# Fitting a minibinder to a bacterial isochorismatase-like protein

A phenylalanine sits near the C-terminus of the target, a bacterial isochorismatase-like domain-containing protein, where a short loop gives way to a helical stretch of mixed hydrophobic and charged residues. A 92-residue minibinder lies against this site, using its first two helices and the loop that follows them.

Target sequence: MDGKKIGLLRLENCCLHLVDLQESLMVQIHGKDRVVATTRLMLQFARIIKLPIIANTQYKKGLGPYVADLESMMGDIPRPDKVEFGALANGPTRELYASLPESVTTVILCGVESHICIYQTAVGILALGKTPWIVADGVSSRDVGNHQLALQRLRDLGAVIGPSEMIIYELLGRAGTPTFKEVLPLIIGHSA

Starting binder sequence: SNLTPAEREFLRIFRRAAERLEAALRTQSEDSPEVQRLKRLVREHSELLVLAFIDEEDEEVKSIVNEIYRAAQNPNSPETAARIAELARELM

In silico complex, binder last:
Amino acid sequence: MDGKKIGLLRLENCCLHLVDLQESLMVQIHGKDRVVATTRLMLQFARIIKLPIIANTQYKKGLGPYVADLESMMGDIPRPDKVEFGALANGPTRELYASLPESVTTVILCGVESHICIYQTAVGILALGKTPWIVADGVSSRDVGNHQLALQRLRDLGAVIGPSEMIIYELLGRAGTPTFKEVLPLIIGHSA
Amino acid sequence: SNLTPAEREFLRIFRRAAERLEAALRTQSEDSPEVQRLKRLVREHSELLVLAFIDEEDEEVKSIVNEIYRAAQNPNSPETAARIAELARELM
């Protein structure tokens, strides 16, 4: 069996995992403004629909906080610091994954870099028998070529790769619901 | 009307986009990148407005939403953009 999941994802099956969106790392990232804006959208969306949210910093002592736009929104989101590149090599991060609801089988990823921490984190997610869902406009690298090769490799390994709007609408499911209306200002504000 | 806070926020953002389009149409060529961008924005947001109110039972609200949508398909004059903004305000 090719690991096929038949049907659309449901809210109870997903969580959001933010990887290393630190200002010092983001300075050199190709398309950094898009990555930050998309991550902000995904974070606000996850809060509205109540997805579990996990995050990481990489070597916070040396590399510092998340970009200001995101840092102000982090609140009580668990955000273990790591020196491992793959977040699932980090013990505290594995503990957060172990406490996720059993129904969570898909991990939505935003962050940097696509070919380093995102790649190794996604491989770790696959090794747990879960599906990494890579937000294509919410991940990047310093070099566009490295980013693109990472996405190709991840697709070949069984990750799902798609734009933020794809997963947002998939999880919303239907127009006109109270949840759709609550999310709508985020969608329109993101385009403004 | 009895809009939720989210609906009011969406309508405020939409009205501002229509107002910006009105101003741009009065000061710039229709072919300018800013005018073209604002036209697309207003059209796209009007489609989202229709989707938000797809199950609406209040006939007056439905009528206003439909009028916004129709006007937003070709928002080519400052007067049309101003009407779109006014209709959005009437919903609020």

All structures and binding outcomes here are computational estimates, and none has been measured.

At the start, binder helix 1 meets target K181, E182, L184, P185 and I188. Helix 2 runs from target I188 past L184 and F180 to A175 and G176, and the binder's loop reaches target R174 and A175. Throughout, residues numbered above 92 belong to the target, and every edit is to the binder. Each trial starts from the best design so far and is compared with it.

## The hydrophobic face around L184 and I188

In trial 1, binding to the target under F10->A + H45->F is predicted to improve. On helix 1, F10 lay against target L184 and I188, whereas the small A10 touches L184 and P185. On helix 2, F45 keeps the histidine's contact with I188 and adds S191 and A192. Binder I13 also gains P185 and G189, and L48 gains I187. Removing one ring may let the helices settle closer while the new ring covers the target's tail, though the two effects cannot be separated. Both edits are carried forward.

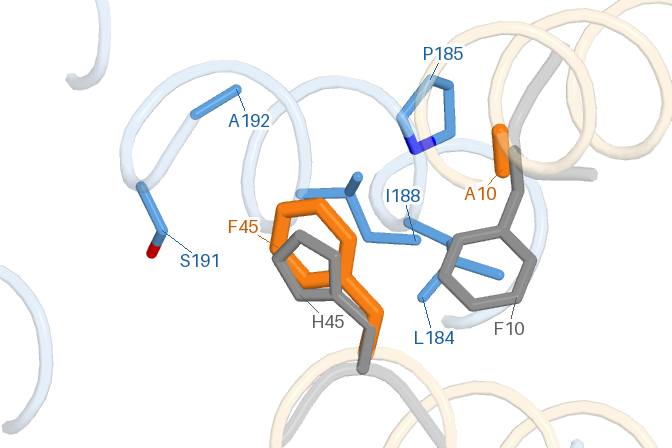
F10->A + H45->F beside target L184, P185, I188, S191 and A192, with old side chains in gray, new ones in orange and target residues in blue. These views use one predicted model apiece and draw its polar contacts as dashes; the text counts only contacts that most of the models share.

If A10->E + L48->F is introduced, as in trial 2, the predicted verdict is severe impairment. Binder A10 and L48 both rested on target L184, and now the binder cannot be placed reliably. A charge beside hydrophobic L184 and P185 could be costly, as could a bulky ring at 48. Neither edit is kept.

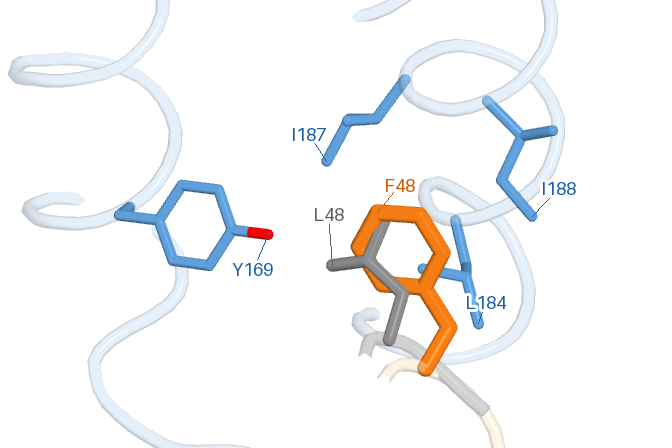
L48->F among target Y169, L184, I187 and I188.

Introducing I13->L + L41->Y + D55->Y in trial 3 greatly decreases predicted affinity. Binder L13 keeps target P185 and I188 but loses G189, while Y41 meets S191 and A192 as the leucine did. Y55 trades a salt bridge, the pairing of opposite charges with target R174, for contact with G176. Binder F45, L48 and I54 also lose A192, I187 and A175, respectively. The missing bridge is a plausible contributor, but any of the edits could matter, and the set is discarded.

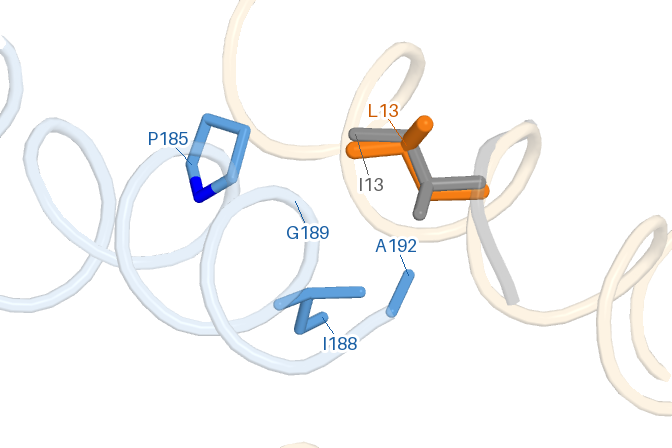
I13->L near target P185, I188, G189 and A192.

Trial 4 brings A6->V + A10->E + L48->Q, and the binder's modelled hold is far looser. A6 had touched target E182 and P185, but there is no trustworthy new arrangement to inspect. Glutamate and glutamine both bring polar groups toward target L184, probably giving up water without finding a partner. The best design so far stands.

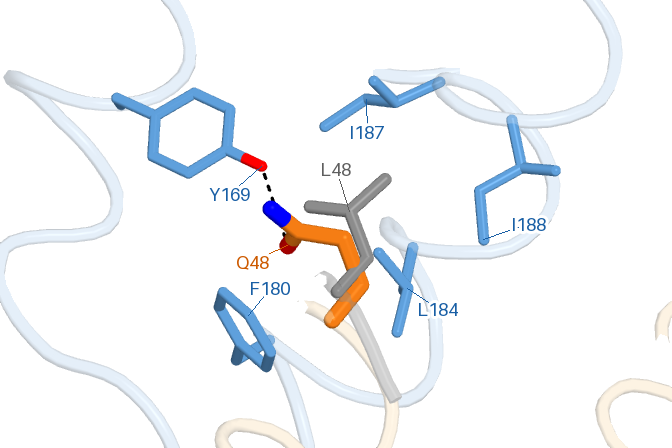
L48->Q with target Y169, F180, L184, I187 and I188.

In trial 5, predicted binding under F45->L + L48->D + E56->M is badly impaired. Again no dependable complex emerges. Binder E56 only grazed target K181, so suspicion falls more on losing the ring over I188 and placing a carboxylate against L184 and I187. These edits are dropped.

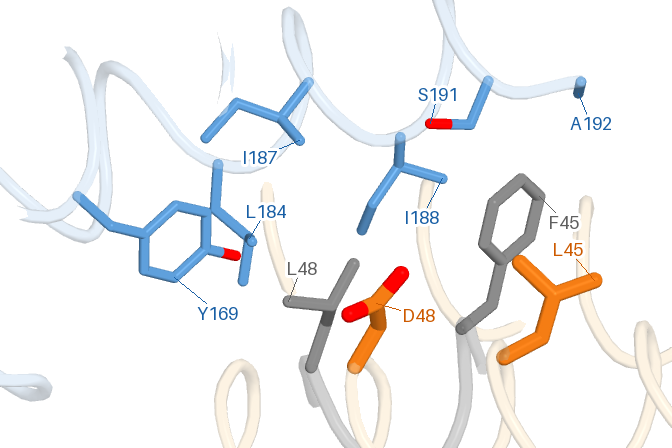
L48->D + F45->L facing target L184, I187, I188, S191 and A192.

## F180, its neighbouring loop and the interface edges

With L51->N + D55->Y + E56->Q in trial 6, the computed verdict is impairment. Binder N51 retains target A175 and F180, along with the hydrogen bond to G176, which joins two backbones and needs no particular side chain. Q56 still just brushes K181. Y55 again gives up the R174 salt bridge, and I54 again leaves A175, suggesting that aspartate helps hold the two loops together. Nothing is carried forward.

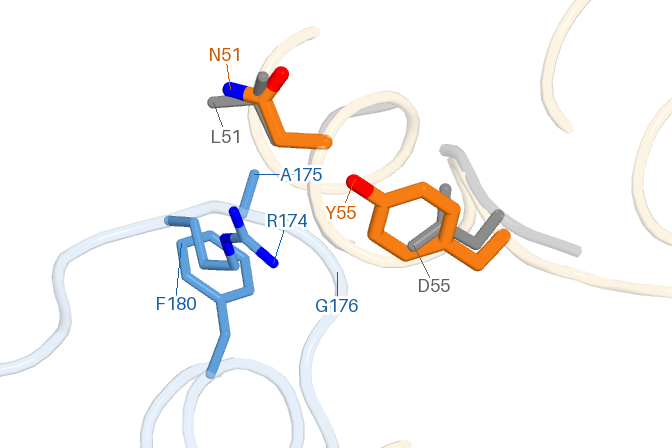
L51->N + D55->Y beside target R174, A175, G176 and F180.

Introducing L41->A + A52->L in trial 7 sharply lowers expected affinity. Binder L41 had covered target S191 and A192, and A52 sat against F180; the edited binder has no convincing placement. Leucine may be too large beside the F180 ring, while alanine may fall short of the target's tail. Both are set aside.

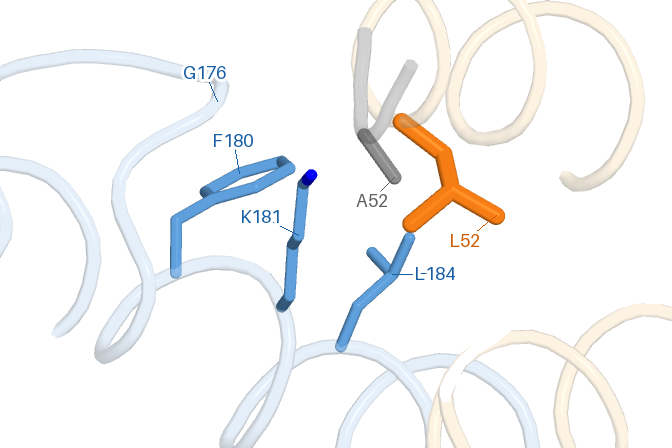
A52->L near target G176, F180, K181 and L184.

The edits in trial 8 are F45->L + A52->Q + E56->V, and the predicted grip is much looser. Binder L45 holds only target I188. Q52 leaves F180 for L184 and P185 and hydrogen-bonds to the K181 backbone, while V56 makes no lasting contact. Meanwhile binder A6 loses E182, and E7 loses K181, salt bridge included. As in trial 7, a larger residue at 52 may crowd the interface, and a new hydrogen bond need not repay that. The set is rejected.

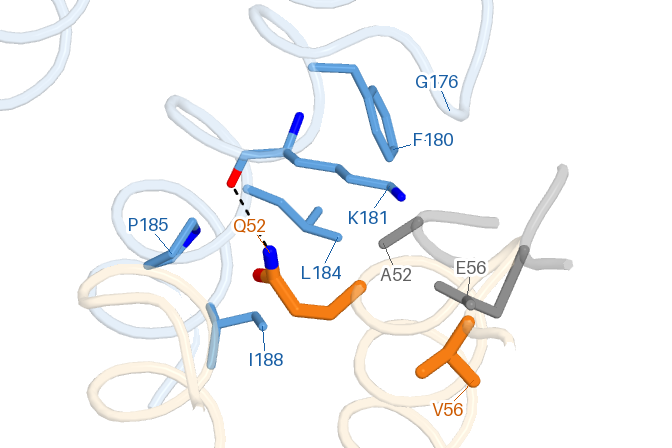
A52->Q + E56->V with target F180, K181, L184 and P185.

## The helical face and its surroundings

In trial 9, modelled binding under I13->L + E44->R + V50->A is improved. Binder E44 had no stable partner, but R44 forms a salt bridge with target E165 and a hydrogen bond to S191. L13 keeps P185 and I188 while losing G189, and position 50 stays out of steady contact. Reversing the charge near E165 is the likeliest explanation, although it is not isolated. I13->L, also present in trial 3, is evidently tolerable in this company. All three edits are carried forward.

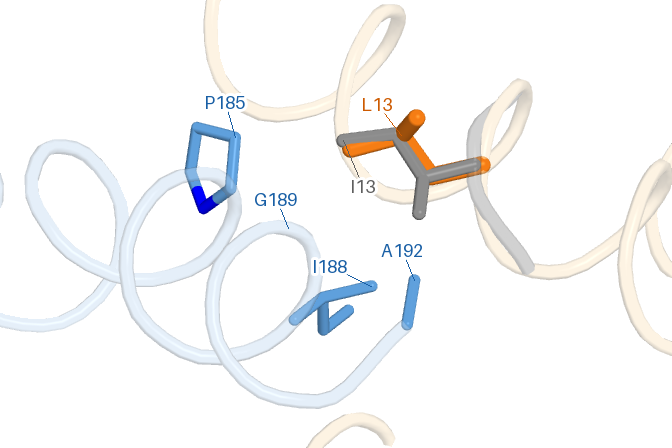
I13->L alongside target P185, I188, G189 and A192.

If A10->E + L48->M is introduced, as in trial 10, the prediction is a large impairment. Binder A10 had touched target L184 and P185, and L48 in this design touched I187; afterwards the binder's position is uncertain. Methionine is a fairly mild substitute for leucine, which sharpens suspicion of E10 without proving it responsible. Neither edit stays.

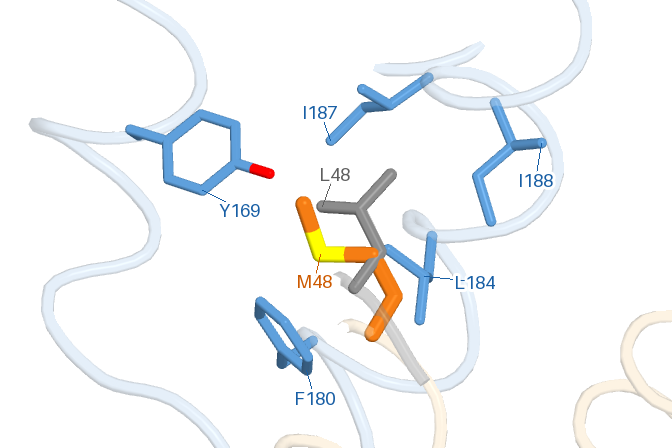
L48->M among target Y169, F180, L184, I187 and I188.

Introducing R15->A + E60->R + A71->L in trial 11 leaves predicted affinity about the same. Position 15 on helix 1 and positions 60 and 71 on helix 3 have no persistent target contact before or after, which fits the outcome. Binder L48 picks up target L184 without evident benefit. The best design so far is unchanged.

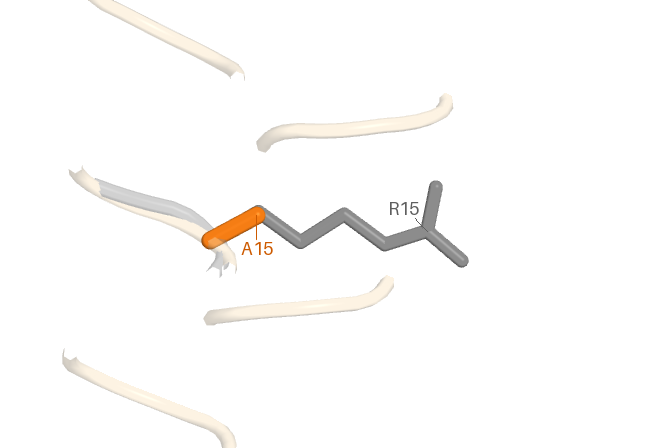
R15->A, with no target residue close enough to be drawn.

## The target's tail and the helix leading to it

Trial 12 makes E7->D + L41->W, and the computed hold is looser. The shorter D7 keeps the salt bridge to target K181 but no longer lies against that residue. W41 still meets S191 and A192, yet binder F45 loses A192 and A6 loses P185, although L48 gains L184. Lost reach at 7 or crowding at 41 could account for this. Both edits are dropped.

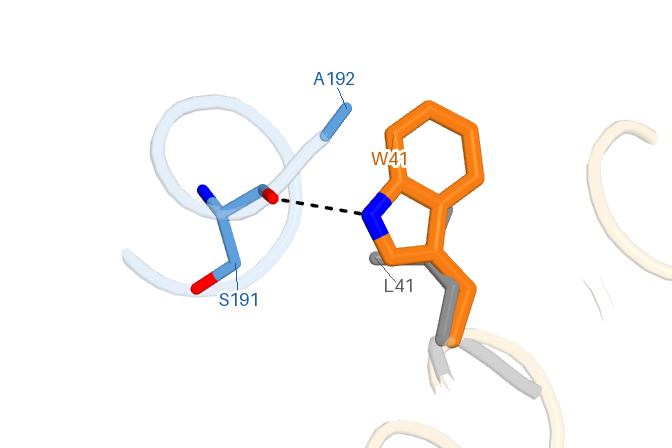
L41->W beside target S191 and A192.

In trial 13, binding under E7->Y + L41->R is predicted to be heavily impaired. Binder Y7 touches target K181 but has no charge to pair with it. R41 reaches only A192, and neighbouring F45 loses both S191 and A192, while L48 again gains L184. Compared with trial 12, the broken salt bridge and poorer coverage of the tail may explain the larger setback. Neither edit is retained.

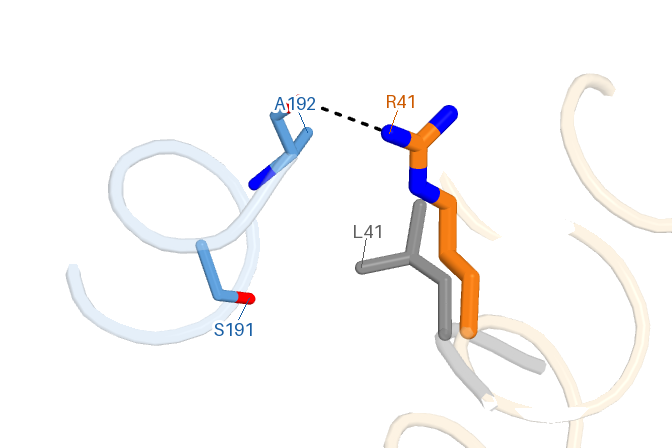
L41->R beside target S191 and A192.

With L13->T + R44->Y + L48->M in trial 14, the expected verdict is severe impairment. The smaller T13 keeps target I188 but loses P185. Y44 rests on S191, giving up the hydrogen bond there and the salt bridge with E165. M48 preserves contact with I187, and binder A52 gains L184. The losses at 13 and 44 offer an explanation, though methionine may contribute too. The set is discarded.

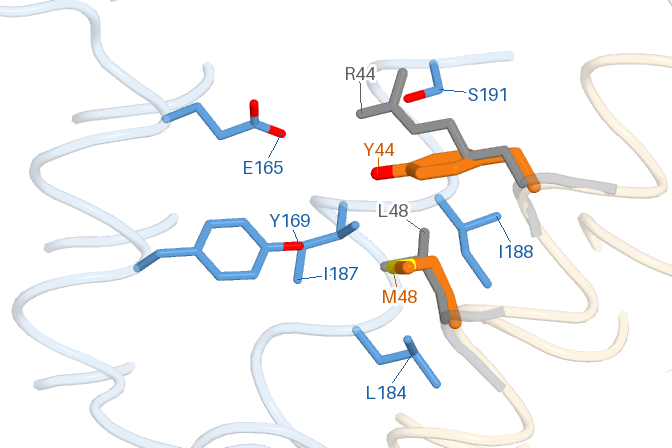
L48->M + R44->Y with target E165, Y169, L184, I187, I188 and S191.

Introducing A17->T + Q73->R in trial 15 increases predicted affinity. On helix 1, T17 just brushes target A192, where alanine made no steady contact, and R73 on helix 3 has no target partner. Elsewhere, binder R37 gains a hydrogen bond to the A192 backbone, and L48 shifts from I187 to L184. A subtle repositioning may help, but the edited residues' own contacts do not explain the gain. Both edits are carried forward.

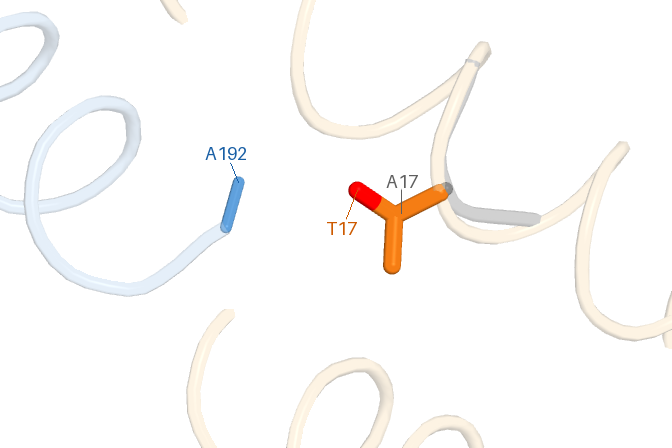
A17->T near target A192.

The edits in trial 16 are L48->I + I54->L, and the modelled hold is far looser. Binder I48 still touches target L184, which A52 now also meets. L54 leaves A175 and only skims R174, and R37 loses its hydrogen bond to A192. Each edit merely moves a side-chain branch, so shape appears to matter as well as hydrophobicity at one or both positions. Neither is kept.

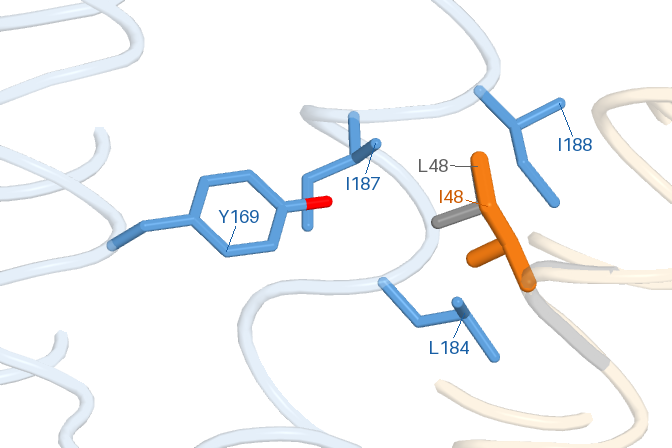
L48->I among target Y169, L184, I187 and I188.

## The whole interface

The best design overall comes from trial 15 and is predicted to bind far better than the start, with a confidently modelled interface. It carries F10->A + I13->L + A17->T + E44->R + H45->F + V50->A + Q73->R.

Final binder sequence: SNLTPAEREALRLFRRTAERLEAALRTQSEDSPEVQRLKRLVRRFSELLALAFIDEEDEEVKSIVNEIYRAARNPNSPETAARIAELARELM

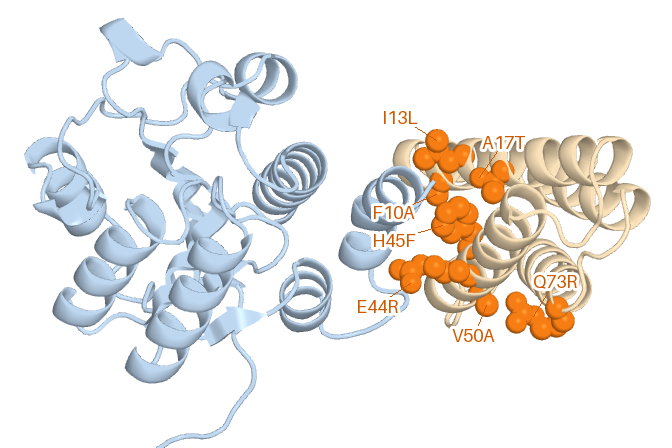
The final complex, with the target in pale blue, the binder in pale orange and side chains that differ from the start as orange spheres.

The predictions favor a closely fitted hydrophobic center. Small binder residues suit position 10, against target L184 and P185, and position 52, against F180. Leucine suits 48 over L184, leucine or isoleucine suits 13 over P185 and I188, and phenylalanine at 45 spans I188 and the tail. Binder L51 and I54 cover the target's loop at A175.

Around that center, they favor complementary charges: binder E7 with target K181, R44 with E165, and D55 with R174, plus a hydrogen bond from R37 to the A192 backbone. They disfavor glutamate at 10, larger residues at 52, swapping out the leucines at 41 and 48, and trading a salt bridge for an aromatic contact. Because every trial combines edits, each of these single-position preferences remains an inference.